The target is a DUF465 domain-containing protein from Alteromonadales: MTIEKHDLLHEFPDHHHTIRHLKMHDNHFAKLFNQYNELDQEVRHIEEGITAKSDEYLETCKKVRVKLKDELFGMIKQTEATL

The starting binder is a nanobody, numbered sequentially along its chain: QVQLQESGGGLVQAGGSLRLSCAASGNIISDNTVGWYRQAPGKERELVAGIFINGDTLYADSVKGRFTISRDNAKNTVYLQMNSLKPEDTAVYYCAVITENRTLLSPGEDYWGQGTQVTVSS

The predicted pose of the binder on its target:
């Protein structure tokens, strides 16, 4: 039984080609991509009860996840605008 | 080997202001998210503010509206402007650079400054 993921491929279903391109060719994007995935995994672990953290910690994790997602999407849009 | 150095701490009366600086010896500030953290005696270290590569910022609720984080890439420096200081802001303040496979909430141990003391008296 799988808890629903918020990984970037599921968050941006119409942008898979751009995401794959940026992961392979842009070290900055790849770094942010990894940071997002690590944070998303931590959020899932807290919500599944595997990792015990306060409600405040979890809320902050989610805020950081939103900021990383926005940054990644901005890079995706900028890349697509130049193609 | 990159070094981070905080400065600008000190003793200040409640209601006062301080500006903290986090200077890097290498060009690590511009390419990474940077966080300011604080640790009061007997408490766990907590995130105070973060600045993302795109310039977006995030603040702990306890400091929102009073603290401002900023970055000067030309000087390899991140700042924390602290206004309307309260005694509960008393802590050692640290900066950290968030590298690959880390987050603002799990910054690791590799890229921290040594800390600067901020003491706010009533």
């Amino acid at each position: 039984m799988t808890i629903e993921k918020h990984d970037l491929l599921h968050e941006f279903p119409d942008h898979h080609h751009t995401i794959r391109h940026l992961k392979m060719h842009d070290n900055h994007f790849a770094k942010l991509f990894n940071q997002y995935n690590e944070l998303d995994q931590e959020v899932r672990h807290i919500e599944e009860g595997i990792t015990a953290k306060s409600d405040e910690y979890l809320e902050t994790c989610k805020k950081v996840r939103v900021k990383l997602k926005d940054e990644l999407f901005g890079m995706i849009k900028q890349t697509e605008a130049t193609l | 080997q990159v070094q981070l150095q905080e400065s600008g701490g000190g003793l200040v009366q409640a209601g006062g202001s301080l500006r903290l600086s986090c200077a890097a010896s290498g060009n690590i500030i511009s390419d990474n998210t940077v966080g300011w953290y604080r640790q009061a005696p007997g408490k766990e270290r907590e995130l105070v503010a973060g600045i993302f590569i795109n310039g977006d910022t995030l603040y702990a609720d306890s400091v929102k509206g009073r603290f401002t984080i900023s970055r000067d890439n030309a000087k390899n420096t991140v700042y924390l402007q602290m206004n309307s200081l309260k005694p509960e802001d008393t802590a050692v303040y640290y900066c950290a650079v968030i590298t690959e496979n880390r987050t603002l909430l799990s910054p690791g141990e590799d890229y921290w400054g040594q800390g600067t003391q901020v003491t706010v008296s009533s």

All the structures and outcomes here are computational predictions, not measurements.

Does the variant with V34T and N101G weaken or strengthen association with the target? The binder's Val34, in CDR1, has no steady contact, while its Asn101, in CDR3, only brushes the target's Asn34, Gln35 and Glu38. The pair is predicted to weaken it. The variant has no reliable bound pose, and the two effects cannot be separated. The starting design remains the parent, the best design so far and the base for the next variant.

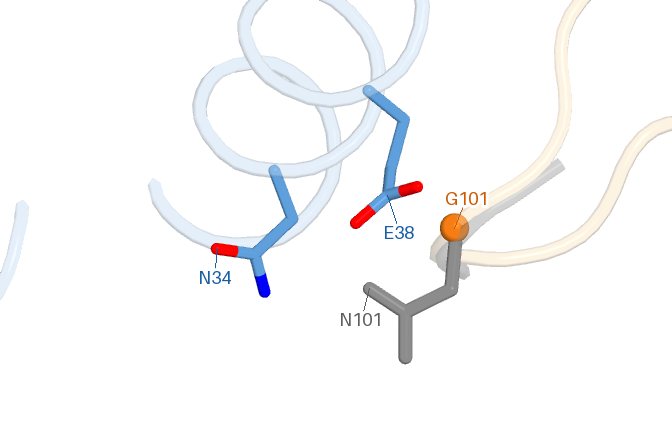
N101G near target Asn34 and Glu38, with the variant overlaid on the parent's pose, the old side chain in gray, the new residue in orange and the target's residues in blue. Here and below, any dashes link polar atoms that lie close in one sampled model; only those that persist from model to model count as bonds in the text.

Should we prioritize L104K when choosing which binders to make? Leu104, in the binder's CDR3, rests against target Val64. No, predicted binding falls sharply, and we keep the parent. The variant cannot be placed with confidence, but a plausible cause is the cost of bringing a charged group, which prefers water, up to a nonpolar side chain.

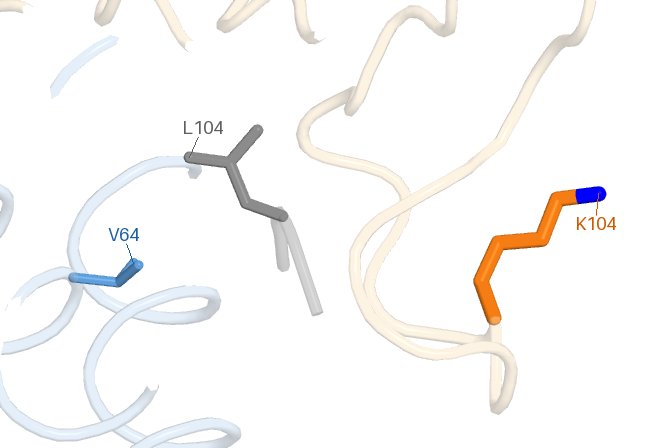
L104K beside target Val64, overlaid on the parent's pose.

Do L105Y and S106N together do anything to binding? In CDR3, Leu105 lies against the target's Tyr57, Thr60 and Cys61, with a backbone hydrogen bond to that tyrosine, and Ser106 grazes target Glu42. Yes, they greatly weaken predicted binding, and both are dropped. No dependable pose emerges. Tyrosine may be too bulky for the leucine's place, though the asparagine could also contribute.

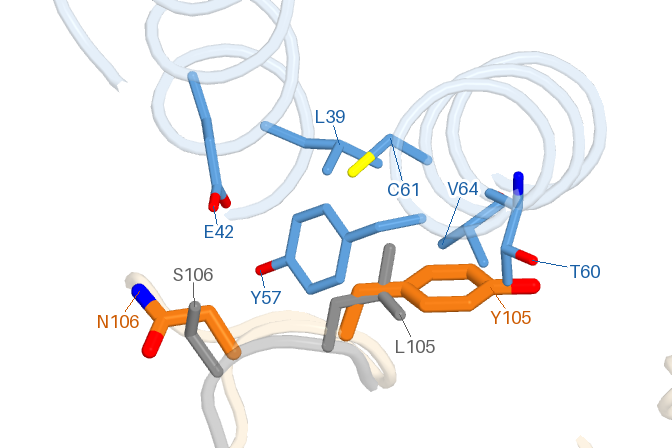
L105Y and S106N overlaid on the parent's pose, among target Leu39, Glu42, Tyr57, Thr60, Cys61 and Val64.

Is N101G with L104P a favorable change? The binder's Asn101 only skims the target helix around Gln35, and its Leu104 touches target Val64. Yes, the prediction is favorable, and this variant becomes the parent.

The binder shifts on the target. Its Gly101 forms a backbone-to-backbone hydrogen bond with target Gln35, while its Pro104 has no lasting contact. In CDR1, Asp31 gains a hydrogen bond to target His28 and a salt bridge to target Lys31, and Thr33 gains a hydrogen bond to target Gln35. In CDR2, Phe52 leaves target Lys67 and Leu68, and Asn54 loses its backbone hydrogen bond to target Glu71. Glycine allows unusual backbone angles and proline restricts them, so together they may reshape CDR3, but this variant cannot credit either alone.

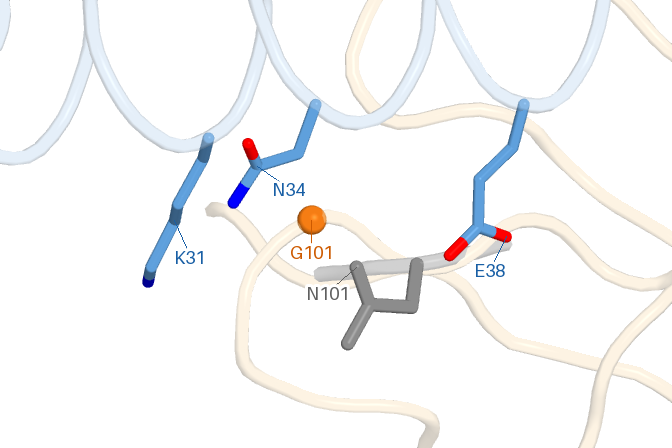
N101G with target Lys31, Asn34 and Glu38.

What happens if we go with G101V and R102G? The binder's Gly101 and Arg102 both hydrogen-bond to target Gln35 through their backbones, and the arginine also leans on target Glu38. Predicted binding gets much weaker, so the parent stays. There is no trustworthy pose to inspect. A branched valine might distort the loop, and removing the arginine side chain might loosen it.

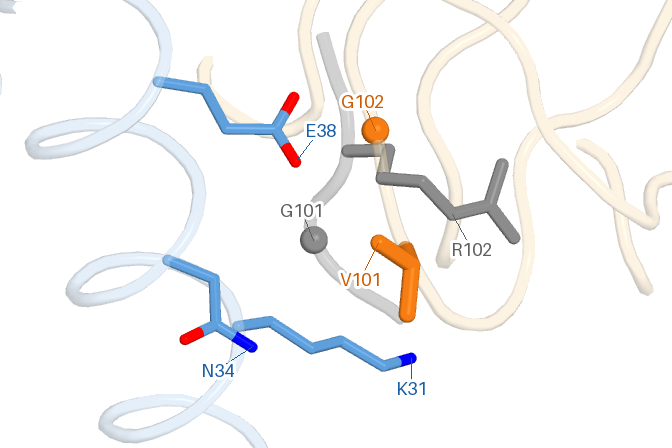
G101V and R102G overlaid on the parent's pose, near target Lys31, Asn34 and Glu38.

Does R102K weaken or strengthen the association? This replaces the same arginine, with its backbone on target Gln35 and its packing against target Glu38. It is predicted to do neither, and is not carried forward. Lysine keeps both contacts, although the binder's framework Lys64 stops packing against target Glu56. One long, positive side chain seems able to stand in for the other.

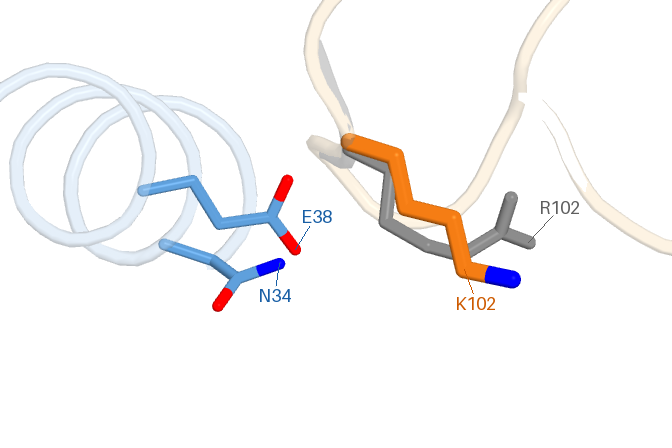
R102K with target Asn34 and Glu38.

Should L58F with R102N be a priority? In the parent's pose, Leu58 of CDR2 sits against target Tyr57, Thr60 and Cys61, while the binder's Arg102 meets target Gln35 and Glu38. No, computed binding falls, and the parent stands.

The pose moves, putting the new Phe58 against target Thr60, Lys63 and Val64 and leaving the new Asn102 scarcely in reach of target Gln35. The binder's Phe52 trades target Gln35 for Lys67 and Leu68, and its Ile53 picks up target His28, but its Asp31 loses both the hydrogen bond to that histidine and the salt bridge to target Lys31. The new packing apparently fails to repay the losses, and either replacement could be responsible.

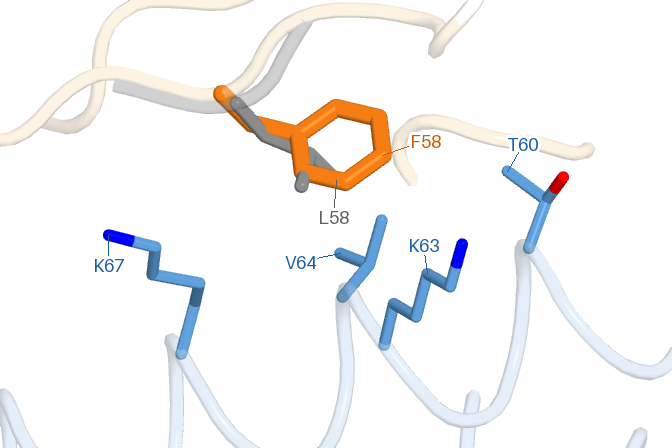
L58F with target Thr60, Lys63, Val64 and Lys67, with the parent overlaid on the variant's pose.

Does F52Y affect binding at all? Phe52, in CDR2, nestles among the target's Gln35, Leu39 and Val64. Yes, it weakens modelled binding, so phenylalanine stays. Tyrosine still reaches target Gln35 and Val64 but loses Leu39, and the binder's Leu58 comes off target Cys61. The added hydroxyl probably fits poorly in this largely nonpolar spot and disturbs the packing nearby.

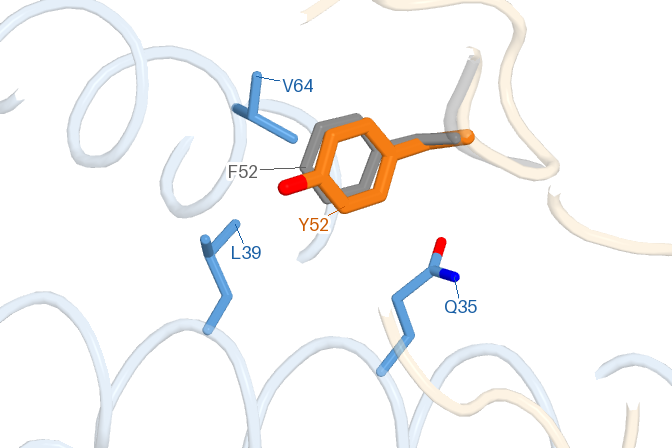
F52Y with target Gln35, Leu39 and Val64.

Would G101D with T103N be favorable? The binder's Gly101 bonds to the backbone of target Gln35, and its Thr103 touches target Gln35 and Glu38, with a backbone hydrogen bond to the latter. No, the prediction is unfavorable, and neither is kept. The pose is uncertain. Aspartate would bring a negative charge near target Glu38, and asparagine may not pack as threonine does.

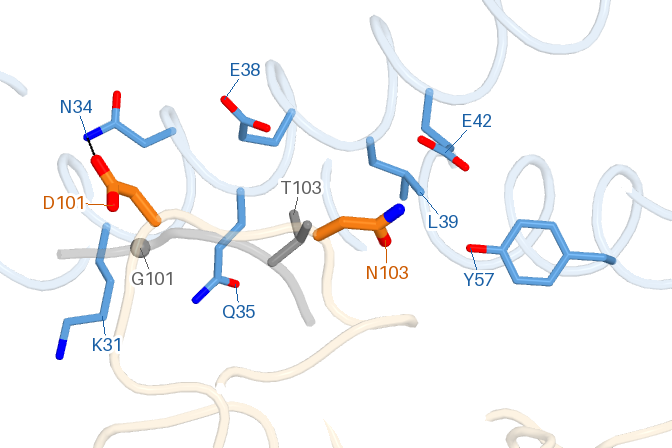
G101D and T103N with target residues including Asn34, Gln35, Glu38 and Leu39.

What happens to binding with G101F alone? Here a phenyl ring is added where the binder's backbone meets that of target Gln35. Binding is predicted to get far weaker, and the parent is unchanged. No convincing pose is found. Such a close approach between backbones may leave no room for a large side chain.

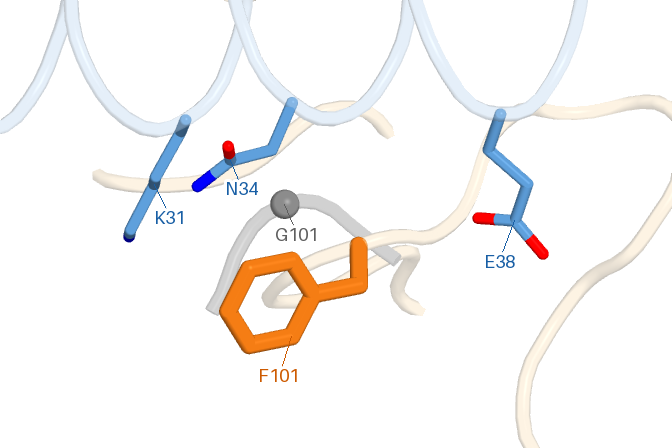
G101F with target Lys31, Asn34 and Glu38.

Does G101N weaken or strengthen the association? It swaps the glycine bonded to target Gln35 for the original asparagine, leaving the binder's Pro104 in place. It weakens the predicted association severely, with no reliable pose, so glycine stays. This reversal isolates Gly101 and shows that it matters when Pro104 is present. Since valine, aspartate and phenylalanine here also appear in poorer variants, the loop probably needs glycine's small size or backbone freedom.

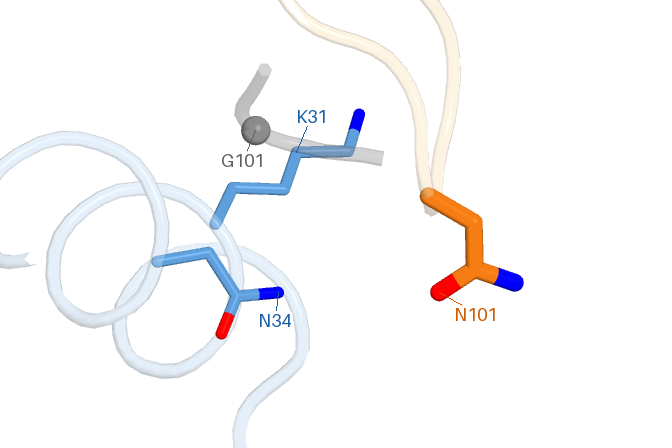
G101N overlaid on the parent's pose, near target Lys31 and Asn34.

Is R102A worth prioritizing? It trims to a methyl group the CDR3 arginine that lies against target Glu38 and bonds through its backbone to target Gln35. No, expected binding falls, and we keep the parent. The variant's placement is uncertain. Alanine could in principle make the same backbone bond, so the drop, taken with the tolerance for lysine, suggests that length, positive charge or both are useful here.

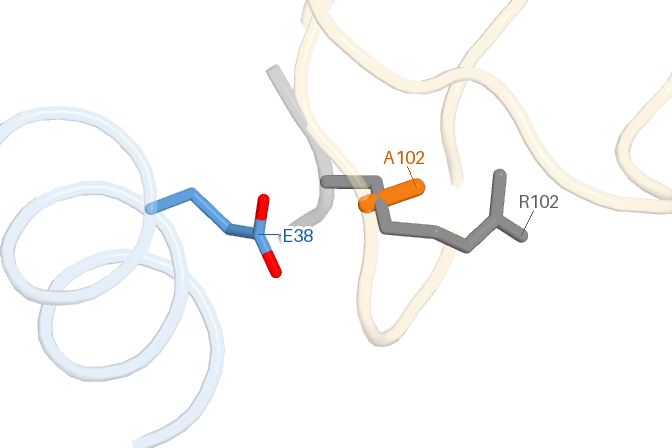
R102A beside target Glu38.

Does L58V make any difference? The binder's Leu58 covers the target patch formed by Tyr57, Thr60 and Cys61. Yes, predicted binding is much weaker, and the replacement is set aside. No pose is dependable, but valine is shorter and branches closer to the backbone, so it may fall short of the patch. The variant with phenylalanine here also scores below the parent, hinting that shape matters as well as greasiness.

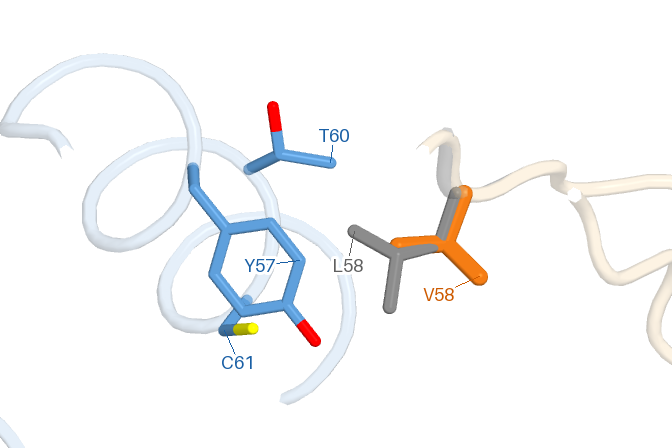
L58V overlaid on the parent's pose, with target Tyr57, Thr60 and Cys61.

Is T103I a favorable replacement? Thr103, in CDR3, fits against target Gln35 and Glu38 and bonds to the glutamate through its backbone. No, it is computed to be strongly unfavorable, so threonine remains. The variant settles into no clear pose. Isoleucine keeps the branching but exchanges a hydroxyl for a larger nonpolar group, which probably suits these polar neighbors poorly.

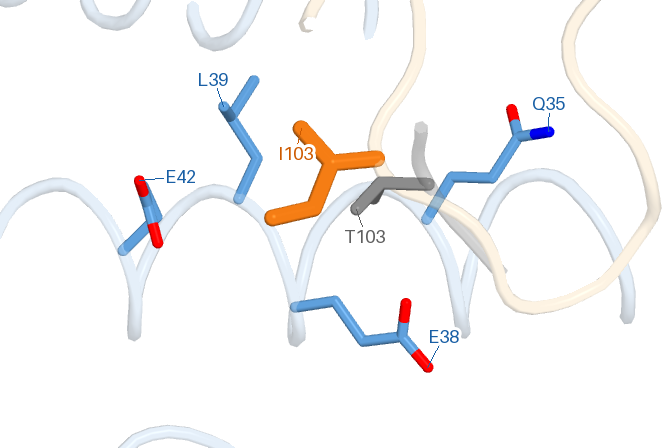
T103I with target Gln35, Glu38, Leu39 and Glu42.

What happens if we choose D56S? Asp56, in CDR2, touches target Val64 and forms a salt bridge with target Lys67. Predicted binding improves greatly, and this variant is the new parent.

Serine keeps the contact with target Val64 and gives up the salt bridge. Elsewhere, the binder's Thr103 gains a hydrogen bond to target Glu38, while its Phe52 loses touch with target Gln35. A salt bridge does not always repay the cost of stripping water from a charge, so a small neutral residue may sit more comfortably beside the valine.

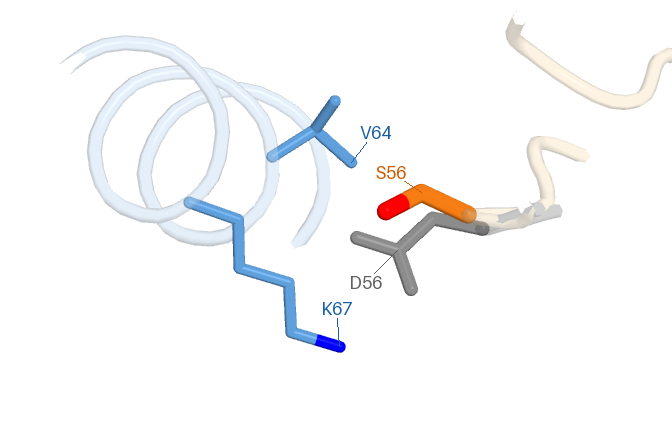
D56S with target Val64 and Lys67.

Do I53Y and S106R weaken or strengthen the association? Ile53, in CDR2, packs against target Lys31, Leu32 and Gln35, with a backbone hydrogen bond to the glutamine, and Ser106, in CDR3, hydrogen-bonds to target Glu38. They are predicted to weaken it greatly, and neither is kept.

The new tyrosine hydrogen-bonds to target His28 and touches it and Leu32, while the arginine lies along target Glu38 and bonds to target Gln41. However, the old residues' hydrogen bonds are gone, and the binder's Asp31 loses its bonds to target His28 and Lys31, including the salt bridge. One or both of the larger side chains may displace a better set of contacts.

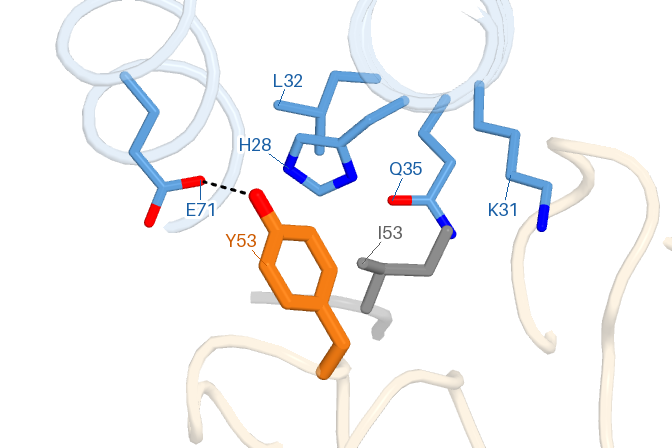
I53Y with target His28, Lys31, Leu32, Gln35 and Glu71.

Should we prioritize T33A? Thr33, in CDR1, hydrogen-bonds to target Gln35. Yes, predicted binding rises, and the variant becomes the parent. Alanine hardly reaches the glutamine, but the binder's Ser106 gains a backbone hydrogen bond to target Glu38. A smaller residue may let the loops settle, though trading one bond for another does not clearly explain the gain.

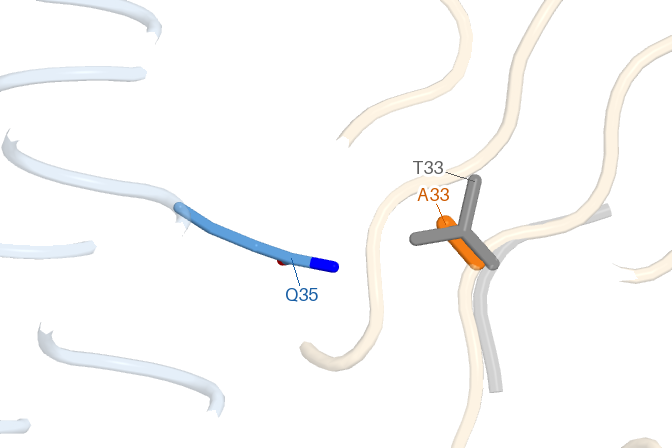
T33A beside target Gln35.

Does E100S do anything to binding? Glu100, in CDR3, makes only glancing contact with target Asn34. Not really: the prediction is about the same, and the parent is retained. Serine has no steady contact, and the binder's Ser106 loses its backbone bond to target Glu38, which suggests that this bond is not decisive by itself.

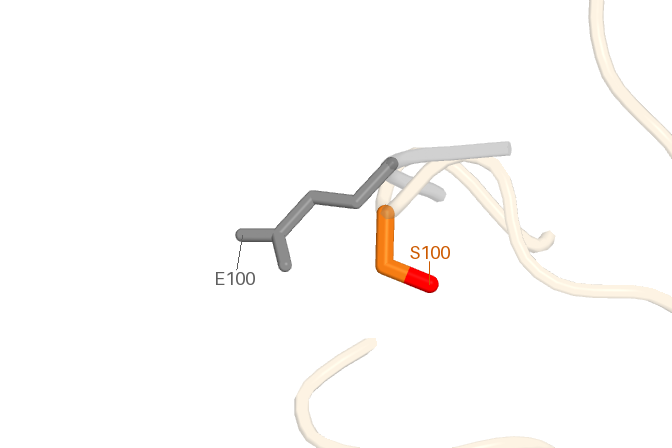
E100S, with no target residue close enough to be drawn.

The best design overall carries T33A, D56S, N101G and L104P. It has a confidently modelled interface and is predicted to bind far better than the starting nanobody.

Its sequence is: QVQLQESGGGLVQAGGSLRLSCAASGNIISDNAVGWYRQAPGKERELVAGIFINGSTLYADSVKGRFTISRDNAKNTVYLQMNSLKPEDTAVYYCAVITEGRTPLSPGEDYWGQGTQVTVSS

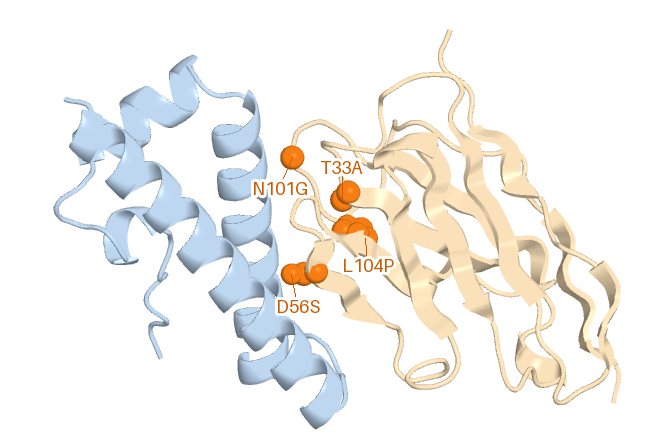
The whole final complex, with the target in pale blue, the binder in pale orange and the side chains that differ from the start as orange spheres.

The predictions favor a binder whose CDR3 backbone lies close along the target helix bearing Gln35 and Glu38. In that loop they prefer glycine at 101, accompanied here by proline at 104, a long positive side chain at 102 and a small polar threonine at 103. The binder's Ser106 adds hydrogen bonds to target Glu38 and its Leu105 rests on target Glu42, while position 100 accepts either glutamate or serine.

In CDR2, the favored design supplies fitted nonpolar side chains: Phe52 on target Leu39 and Val64, Ile53 on target His28, Lys31, Leu32 and Gln35, and Leu58 on target Tyr57, Thr60 and Cys61. Around them, the binder's Asp31 bonds to target His28 and Lys31, its Asn54 to target Glu71, and its framework Asp61 and Lys64 to target Ser54 and Glu56, respectively. Small neutral residues are preferred at binder positions 33 and 56, even at the price of a hydrogen bond or a salt bridge.

On the binder, the predictions argue against adding a side chain at 101, shortening those at 58 or 102, adding a hydroxyl at 52, or putting nonpolar bulk at 103. They also disfavor the combinations with larger residues that gain new contacts while pulling the binder's Asp31 away from its partners.